# Nanobody substitutions at a strand-and-helix site on MJ0961

A lone tryptophan, set on a strand among charged and aliphatic neighbours, marked the site studied on MCM-like protein MJ0961 from Methanocaldococcus jannaschii. The binder was a nanobody. All structures were predicted, and each outcome came from comparing computed interface scores, not from measurement.

Target sequence: RNEELIETLNELGRKKNIIDILSNYLISQIKGYELVKKAIFLQQIKGAFKFLPDGTPLRRDSHILLITDPGIGKSTMLRRIARLFPQNAYASVTTATGGGLTAIVTREATEIGDGWVVKPGVFVRANEGTACIDELTVDKNVMKYILEAMESQTIHVNKGGINVKLPARCAVLAACNPKRGRFDRNLTVIEQIDIPAPLLSRFDLIFPLMDKPNRKSDEEIAEHILNTHIETATKDYKILGAIDIDGITVDEKLLKYYIIYARSCAYIEENQDLYLGEFDETKLIMPYLTDKAKKMIKKYYLEMRKLGEGDNPIPITARQLEAIIRIAEMHAKARLSDKVEDVDAEVAISIIDDCLKQVAYD

Starting nanobody: EVQLVESGGGVVQPGGSLRLSCAASGFTFKDYQLYWYRQAAGIERELIASIETYGDTNYVKSVKGRFTISRDNSENTMYLQMNSLRAEDTGLYYCATLHFEYLTGSEYEHWGQGTLVTVSS

A model of the two together, with the target as the first chain:
Amino acid sequence: RNEELIETLNELGRKKNIIDILSNYLISQIKGYELVKKAIFLQQIKGAFKFLPDGTPLRRDSHILLITDPGIGKSTMLRRIARLFPQNAYASVTTATGGGLTAIVTREATEIGDGWVVKPGVFVRANEGTACIDELTVDKNVMKYILEAMESQTIHVNKGGINVKLPARCAVLAACNPKRGRFDRNLTVIEQIDIPAPLLSRFDLIFPLMDKPNRKSDEEIAEHILNTHIETATKDYKILGAIDIDGITVDEKLLKYYIIYARSCAYIEENQDLYLGEFDETKLIMPYLTDKAKKMIKKYYLEMRKLGEGDNPIPITARQLEAIIRIAEMHAKARLSDKVEDVDAEVAISIIDDCLKQVAYD
Amino acid sequence: EVQLVESGGGVVQPGGSLRLSCAASGFTFKDYQLYWYRQAAGIERELIASIETYGDTNYVKSVKGRFTISRDNSENTMYLQMNSLRAEDTGLYYCATLHFEYLTGSEYEHWGQGTLVTVSS
């Protein structure tokens, strides 16, 4: 049973364009934005599990911010990712509270009186998964709780005899609109971001998604939306539909298996339940950075450091270097490779470069 | 200034129904956990129902299934629907609110003046 599944997953991993195909399948409700879809797909794979010499685990997650015009479908993307795994969670800042994102501390009636109760918030529920945060900029008071959760990755509550530490180690996929509700093409992207610098700096990838009128593209988008509604209404549909990749039928279930298998670096030694996504991390063989990939990443970083002297609104720092490495690791894992090669570095650089150029120069 | 104003109390026959309201002002209502307490003559005030910021509810056993707490954040109002009332439900009903500020550890608590419910033949 697992042998047949593993053979199918390995066959998928050998397809040259598998990452492009699966990322588009993951977010199939929206046409276009292939680089954004790829980044979100790679975010679900996670970086390599590694440690510093003192035993401290290195951060595996990359955080993504989407800044979009209305009608692009940002909420659809976030809700889709939130439903992908039980460990993923969704919140809209419009209805959220600081407690709802971190920990709700309340009193509840018992048979002997009342008592303090602590309930996990969104960031705690998303531990080891992805927290999808929609409408990030609509409540500035809530932003401070999001920043604290992203910085600490642990929620500690000490109240009324309750002393608990709740882990909140999650990737963040956040979305908002520009400062004035829609992008103004006469302003740069950075001028239109209504997010304080401390919080903004926590996002490795910042994608502006602009609604640029195009008659042909609008017709294609409308056709895609209509076809999606037709498919979901028919009695023979599987919920996202299924696609065929060289004779392999890929549906939601197989997509989830592929992501989990990629997270485990293509390692299943025993009959583990892939649905739970639990692995003995000490047995995983993480992809290593080849000399070619290392040189390519270093060269890009040094070149961007030189170009960034002067008025760089988002400075190129060691943080970006680490982000490139993490994304390259995600890409290598996503193609079921034990090596981070120049192709992985090239994709990671492309993603980071696109983000920096759109935010800093456009 | 913070204000909590209860209303809807009155005299009702056993088995009857009553709806209490608590109108709030002077604070960010959506951030607060909300409570109904009641106090019968000669007894300490007891928590009977709670509703937290995302709508999860809790009830003491003696009212569970008969009382329903709800909140309307757009109207800054909390409600208590009381059905199948009994004589032992007679008492002064208070709304209360609590906000625990996670980042500072500060606690903000507010109480209403109460509204009287009498269940009698």

Numbering ran sequentially along each chain, without an antibody scheme. The target's tryptophan, W116, initially lay against the binder's CDR3, which also reached helical Y145 and strand residue K159. CDR1, CDR2 and the framework spread along the target's I104 to A109 strand.

## T53Q+E101Y

The binder's T53, in CDR2, rested on target T97, while E101 in CDR3 hydrogen-bonded to target Y145. This mutant was far inferior to the start by the score. It could not be placed reliably on the target, so neither substitution could be blamed alone.

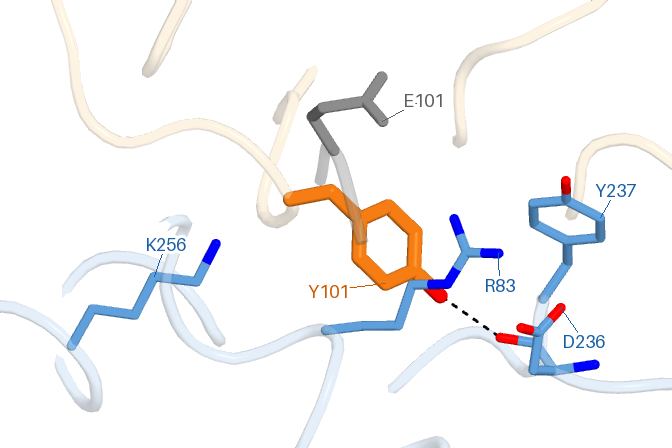
E101Y near target R83, D236, Y237 and K256, with the old binder overlaid on the new pose (old side chain gray, new orange, target blue). Here and below, any dashes link polar atoms that lie close in one sampled model; the text counts only contacts that most of the models share.

## E101A+L103V

Here E101, the partner of target Y145, was shortened along with L103, which lay against the target helix at K144, Y145 and E148. The pair was expected to reduce affinity greatly, leaving the start as the running best. No dependable pose emerged, perhaps because two holds on one helix were trimmed together.

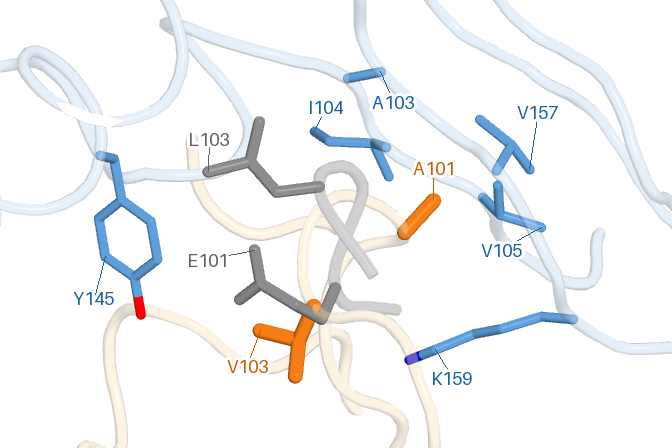
E101A+L103V near target A103, I104, V105, Y145, V157 and K159, with the old binder overlaid on the new pose.

## E52D+F100Y+E101D

In CDR2, E52 touched target I104 and formed a salt bridge with K119. In CDR3, F100 met target V105 and K159, and E101 bonded to Y145. The triple mutant was superior by the score and became the running best.

Both shorter acids kept their polar partners, with D101 now also leaning on Y145. Y100 added contact with target W116 and a backbone-to-backbone hydrogen bond with V105, although binder K30 lost its salt bridge to target D139. CDR3 may have seated more closely, but no single substitution could be credited.

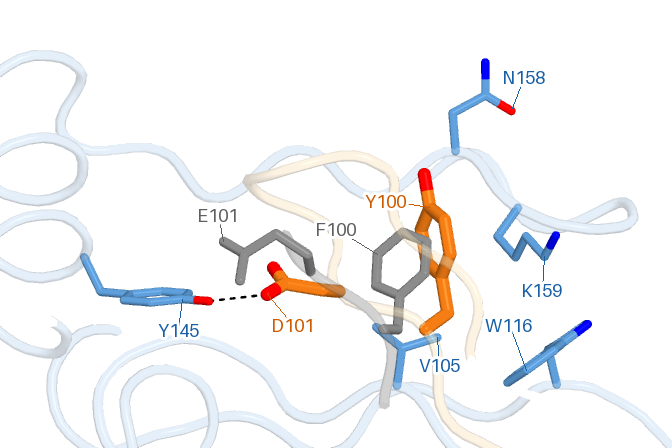
F100Y+E101D with target V105, W116, Y145, N158 and K159.

## Y100F+D101S

These substitutions removed the hydroxyl of Y100, which lay among target V105, W116 and K159, and the carboxylate of D101, which faced Y145. Predicted affinity fell sharply. With no trustworthy placement, the loss of either polar group remained a possible cause.

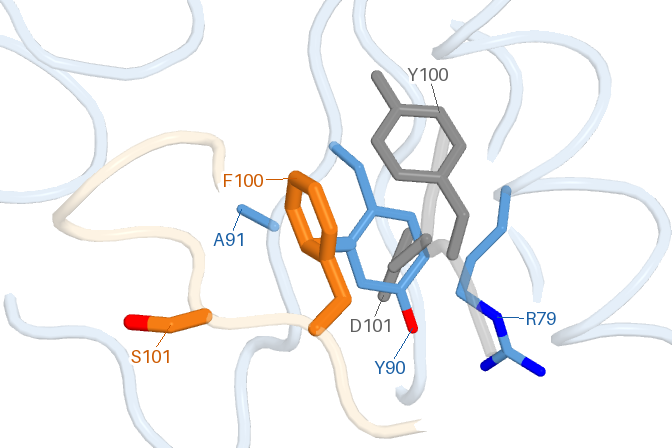
Y100F+D101S near target R79, Y90 and A91, with the old binder overlaid on the new pose.

## L98E

L98 in CDR3, then resting against target R107, became an acid. The score was essentially unchanged, and leucine stayed. E98 touched target W116 and paired with K159, but binder Y100 left W116 and framework Y37 lost its hydrogen bond to target D114. The gains and losses may have cancelled.

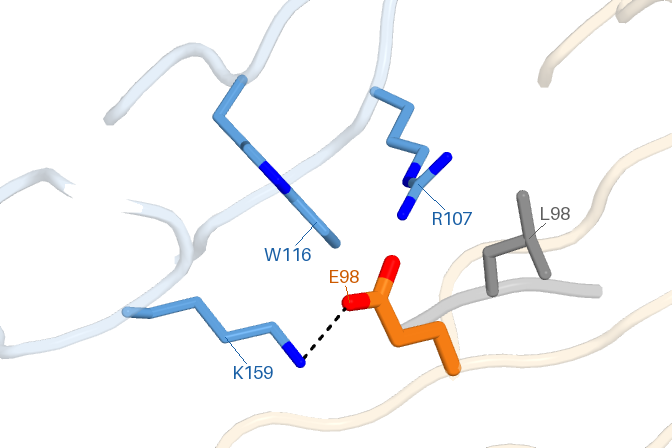
L98E with target R107, W116 and K159.

## N58I

N58 in CDR2 only grazed target E108 and A109 in the running best. Isoleucine there was far inferior by the score, and the pose became uncertain. Such light contact hardly explained the loss, although N58 had hydrogen-bonded to the A109 backbone in the starting complex. A branched hydrocarbon may suit that polar strand edge poorly.

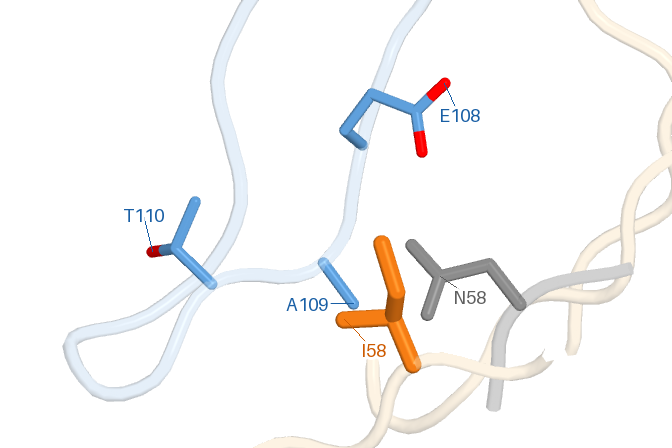
N58I with target E108, A109 and T110.

## D31Q

D31 in CDR1 sat against T97 in a target loop. Glutamine was expected to leave affinity about the same and was not kept. Q31 also touched T97, suggesting that this contact did not need a charge.

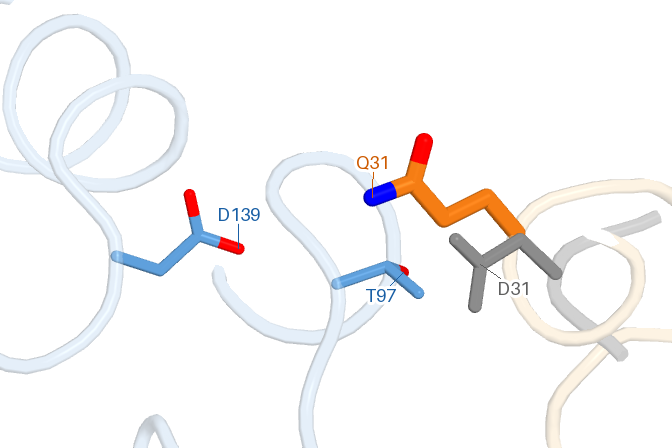
D31Q with target T97 and D139.

## D52E+D56I+Y100F

Binder D52 paired with target K119, its CDR2 neighbour D56 had no consistent partner, and Y100 contacted target V105, W116 and K159. Together the substitutions were expected to reduce affinity severely, and no reliable complex was obtained. Since E52 and F100 had been compatible with the starting pose, D56I was a suspect, though it was never tested alone.

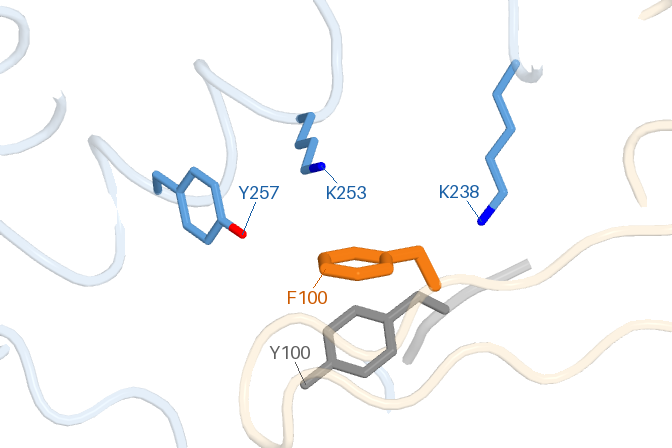
Y100F near target K238, K253 and Y257, with the old binder overlaid on the new pose.

## L98D

L98, still against target R107, was next replaced by the shorter acid. This was expected to enhance affinity, and D98 was carried forward. It lay on target W116, while binder L47 and S50 gained contacts with R107 and binder K30 recovered its bridge to D139. Because glutamate had made no difference, charge alone seemed insufficient; the compact acid probably fitted better near target R107 and K159.

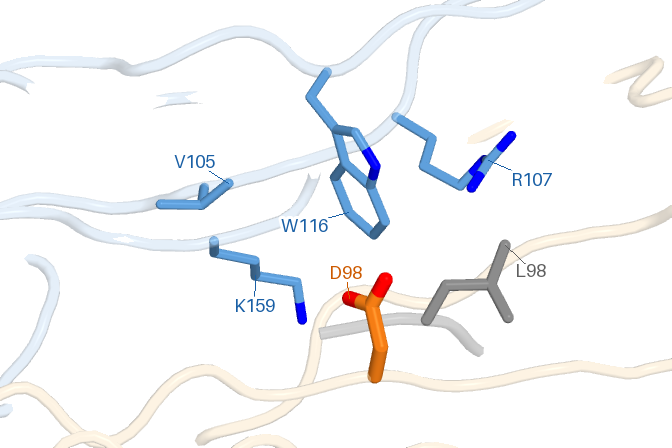
L98D with target V105, R107, W116 and K159.

## D52H

Histidine replaced D52, the salt-bridge partner of target K119. The mutant was inferior by the score and was set aside. H52 touched I104 and K119 without forming an ion pair, which suggested that the lysine favoured a carboxylate over extra bulk.

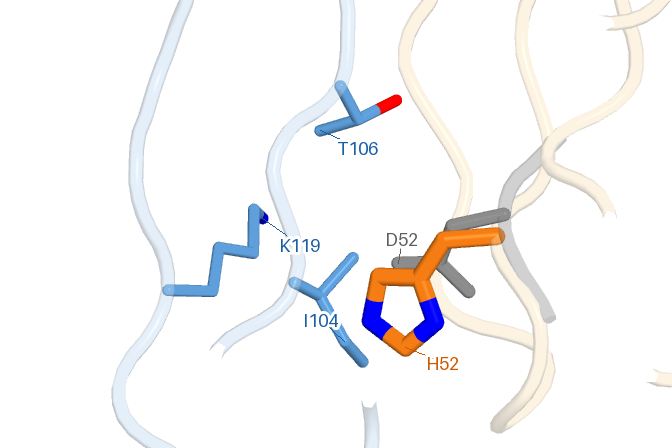
D52H with target I104, T106 and K119.

## K30R+Y102W

K30 in CDR1 paired with target D139. Y102 in CDR3 lay among target T102, E148, I155 and H156, hydrogen-bonding to S152 and the T154 backbone. Superior by the score, this mutant became the running best.

R30 kept the salt bridge and also reached target T97 and the A96 backbone. W102 gave up the tyrosine's hydrogen bonds for one to target T102, and contacted Y145, E148 and I155. Arginine's extra donors and the broader indole were both plausible contributors, but their effects were not separated.

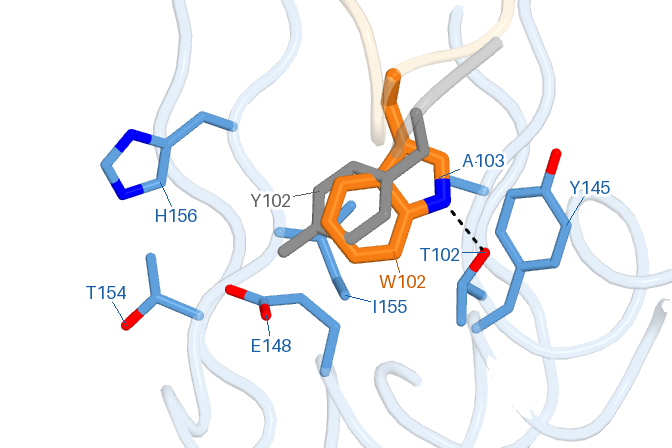
Y102W with target T102, A103, Y145, E148, T154, I155 and H156.

## T53Q+Y100Q+W102H

Binder T53 brushed target T97 and I104. Y100 now covered target V105 and V157 through K159, bonding to the N158 backbone, while W102 spanned target T102, Y145, E148 and I155. A large reduction in affinity was predicted for this mutant.

Q53 made firmer contact, but Q100 retained only the backbone bond and K159, and H102 only T102 and Y145. Shrinking two aromatic side chains probably cost more than Q53 could return.

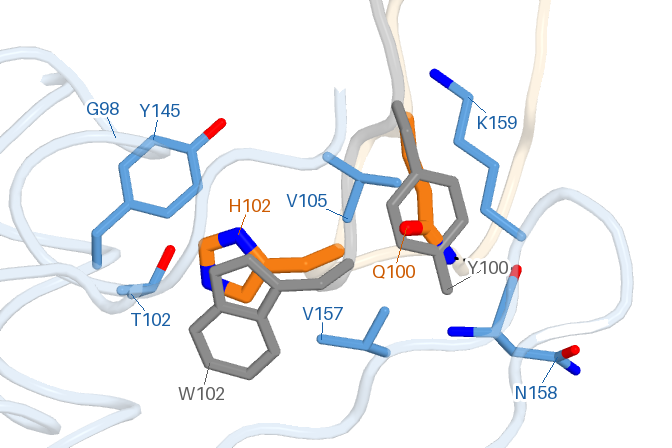
Y100Q+W102H with target G98, T102, V105, Y145, V157, N158 and K159.

## Y100H

Y100, lying across target V105, V157, N158 and K159, was then changed alone. Histidine was inferior by the score. Of those partners it kept only K159, and binder W102 lost its hydrogen bond to target T102. The smaller, more polar ring apparently could not cover the two valines.

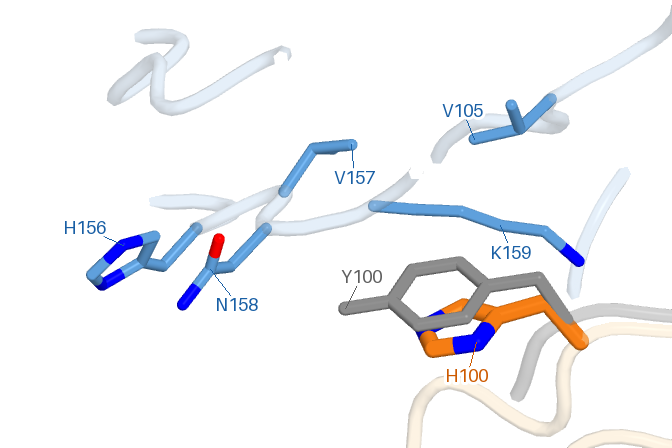
Y100H with target V105, H156, V157, N158 and K159.

## D101V

Valine replaced D101, which both touched and hydrogen-bonded to target Y145. The substitution was expected to reduce affinity greatly, so aspartate stayed. V101 met target A103 and I104 instead, while binder R30 lost its bridge to D139 and D98 left W116. The acid probably helped position the whole interface, consistent with the poor scores of the mutants carrying tyrosine, alanine or serine here.

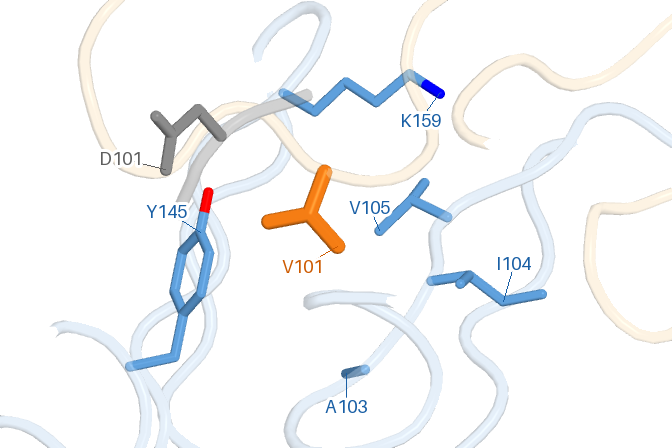
D101V with target A103, I104, V105, Y145 and K159.

## K30R+E52D+L98D+F100Y+E101D+Y102W

The best design overall carried these six substitutions. It was far superior to the start by the score, with a confidently predicted interface.

Final nanobody: EVQLVESGGGVVQPGGSLRLSCAASGFTFRDYQLYWYRQAAGIERELIASIDTYGDTNYVKSVKGRFTISRDNSENTMYLQMNSLRAEDTGLYYCATDHYDWLTGSEYEHWGQGTLVTVSS

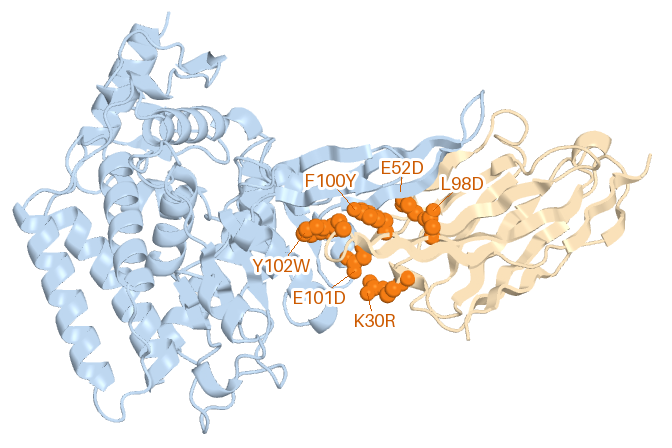
The final complex, with the target pale blue, the binder pale orange and side chains differing from the start as orange spheres.

## What the predictions favoured

In CDR3, the predictions favoured short acids interleaved with large aromatics. D98 lay by target W116 and ultimately paired with R107, and D101 hydrogen-bonded to Y145. Y100 covered target V105 and V157, while tryptophan or tyrosine at binder position 102 met E148 and I155.

Elsewhere, the preferred designs matched charges, with an acid at binder position 52 facing target K119 and a base at 30 facing D139. They also kept a small polar residue, N58, beside the target's A109 backbone, whereas position 31 tolerated glutamine. The clearest things to avoid were branched hydrophobic side chains at binder positions 58 and 101, and histidine in place of D52 or Y100.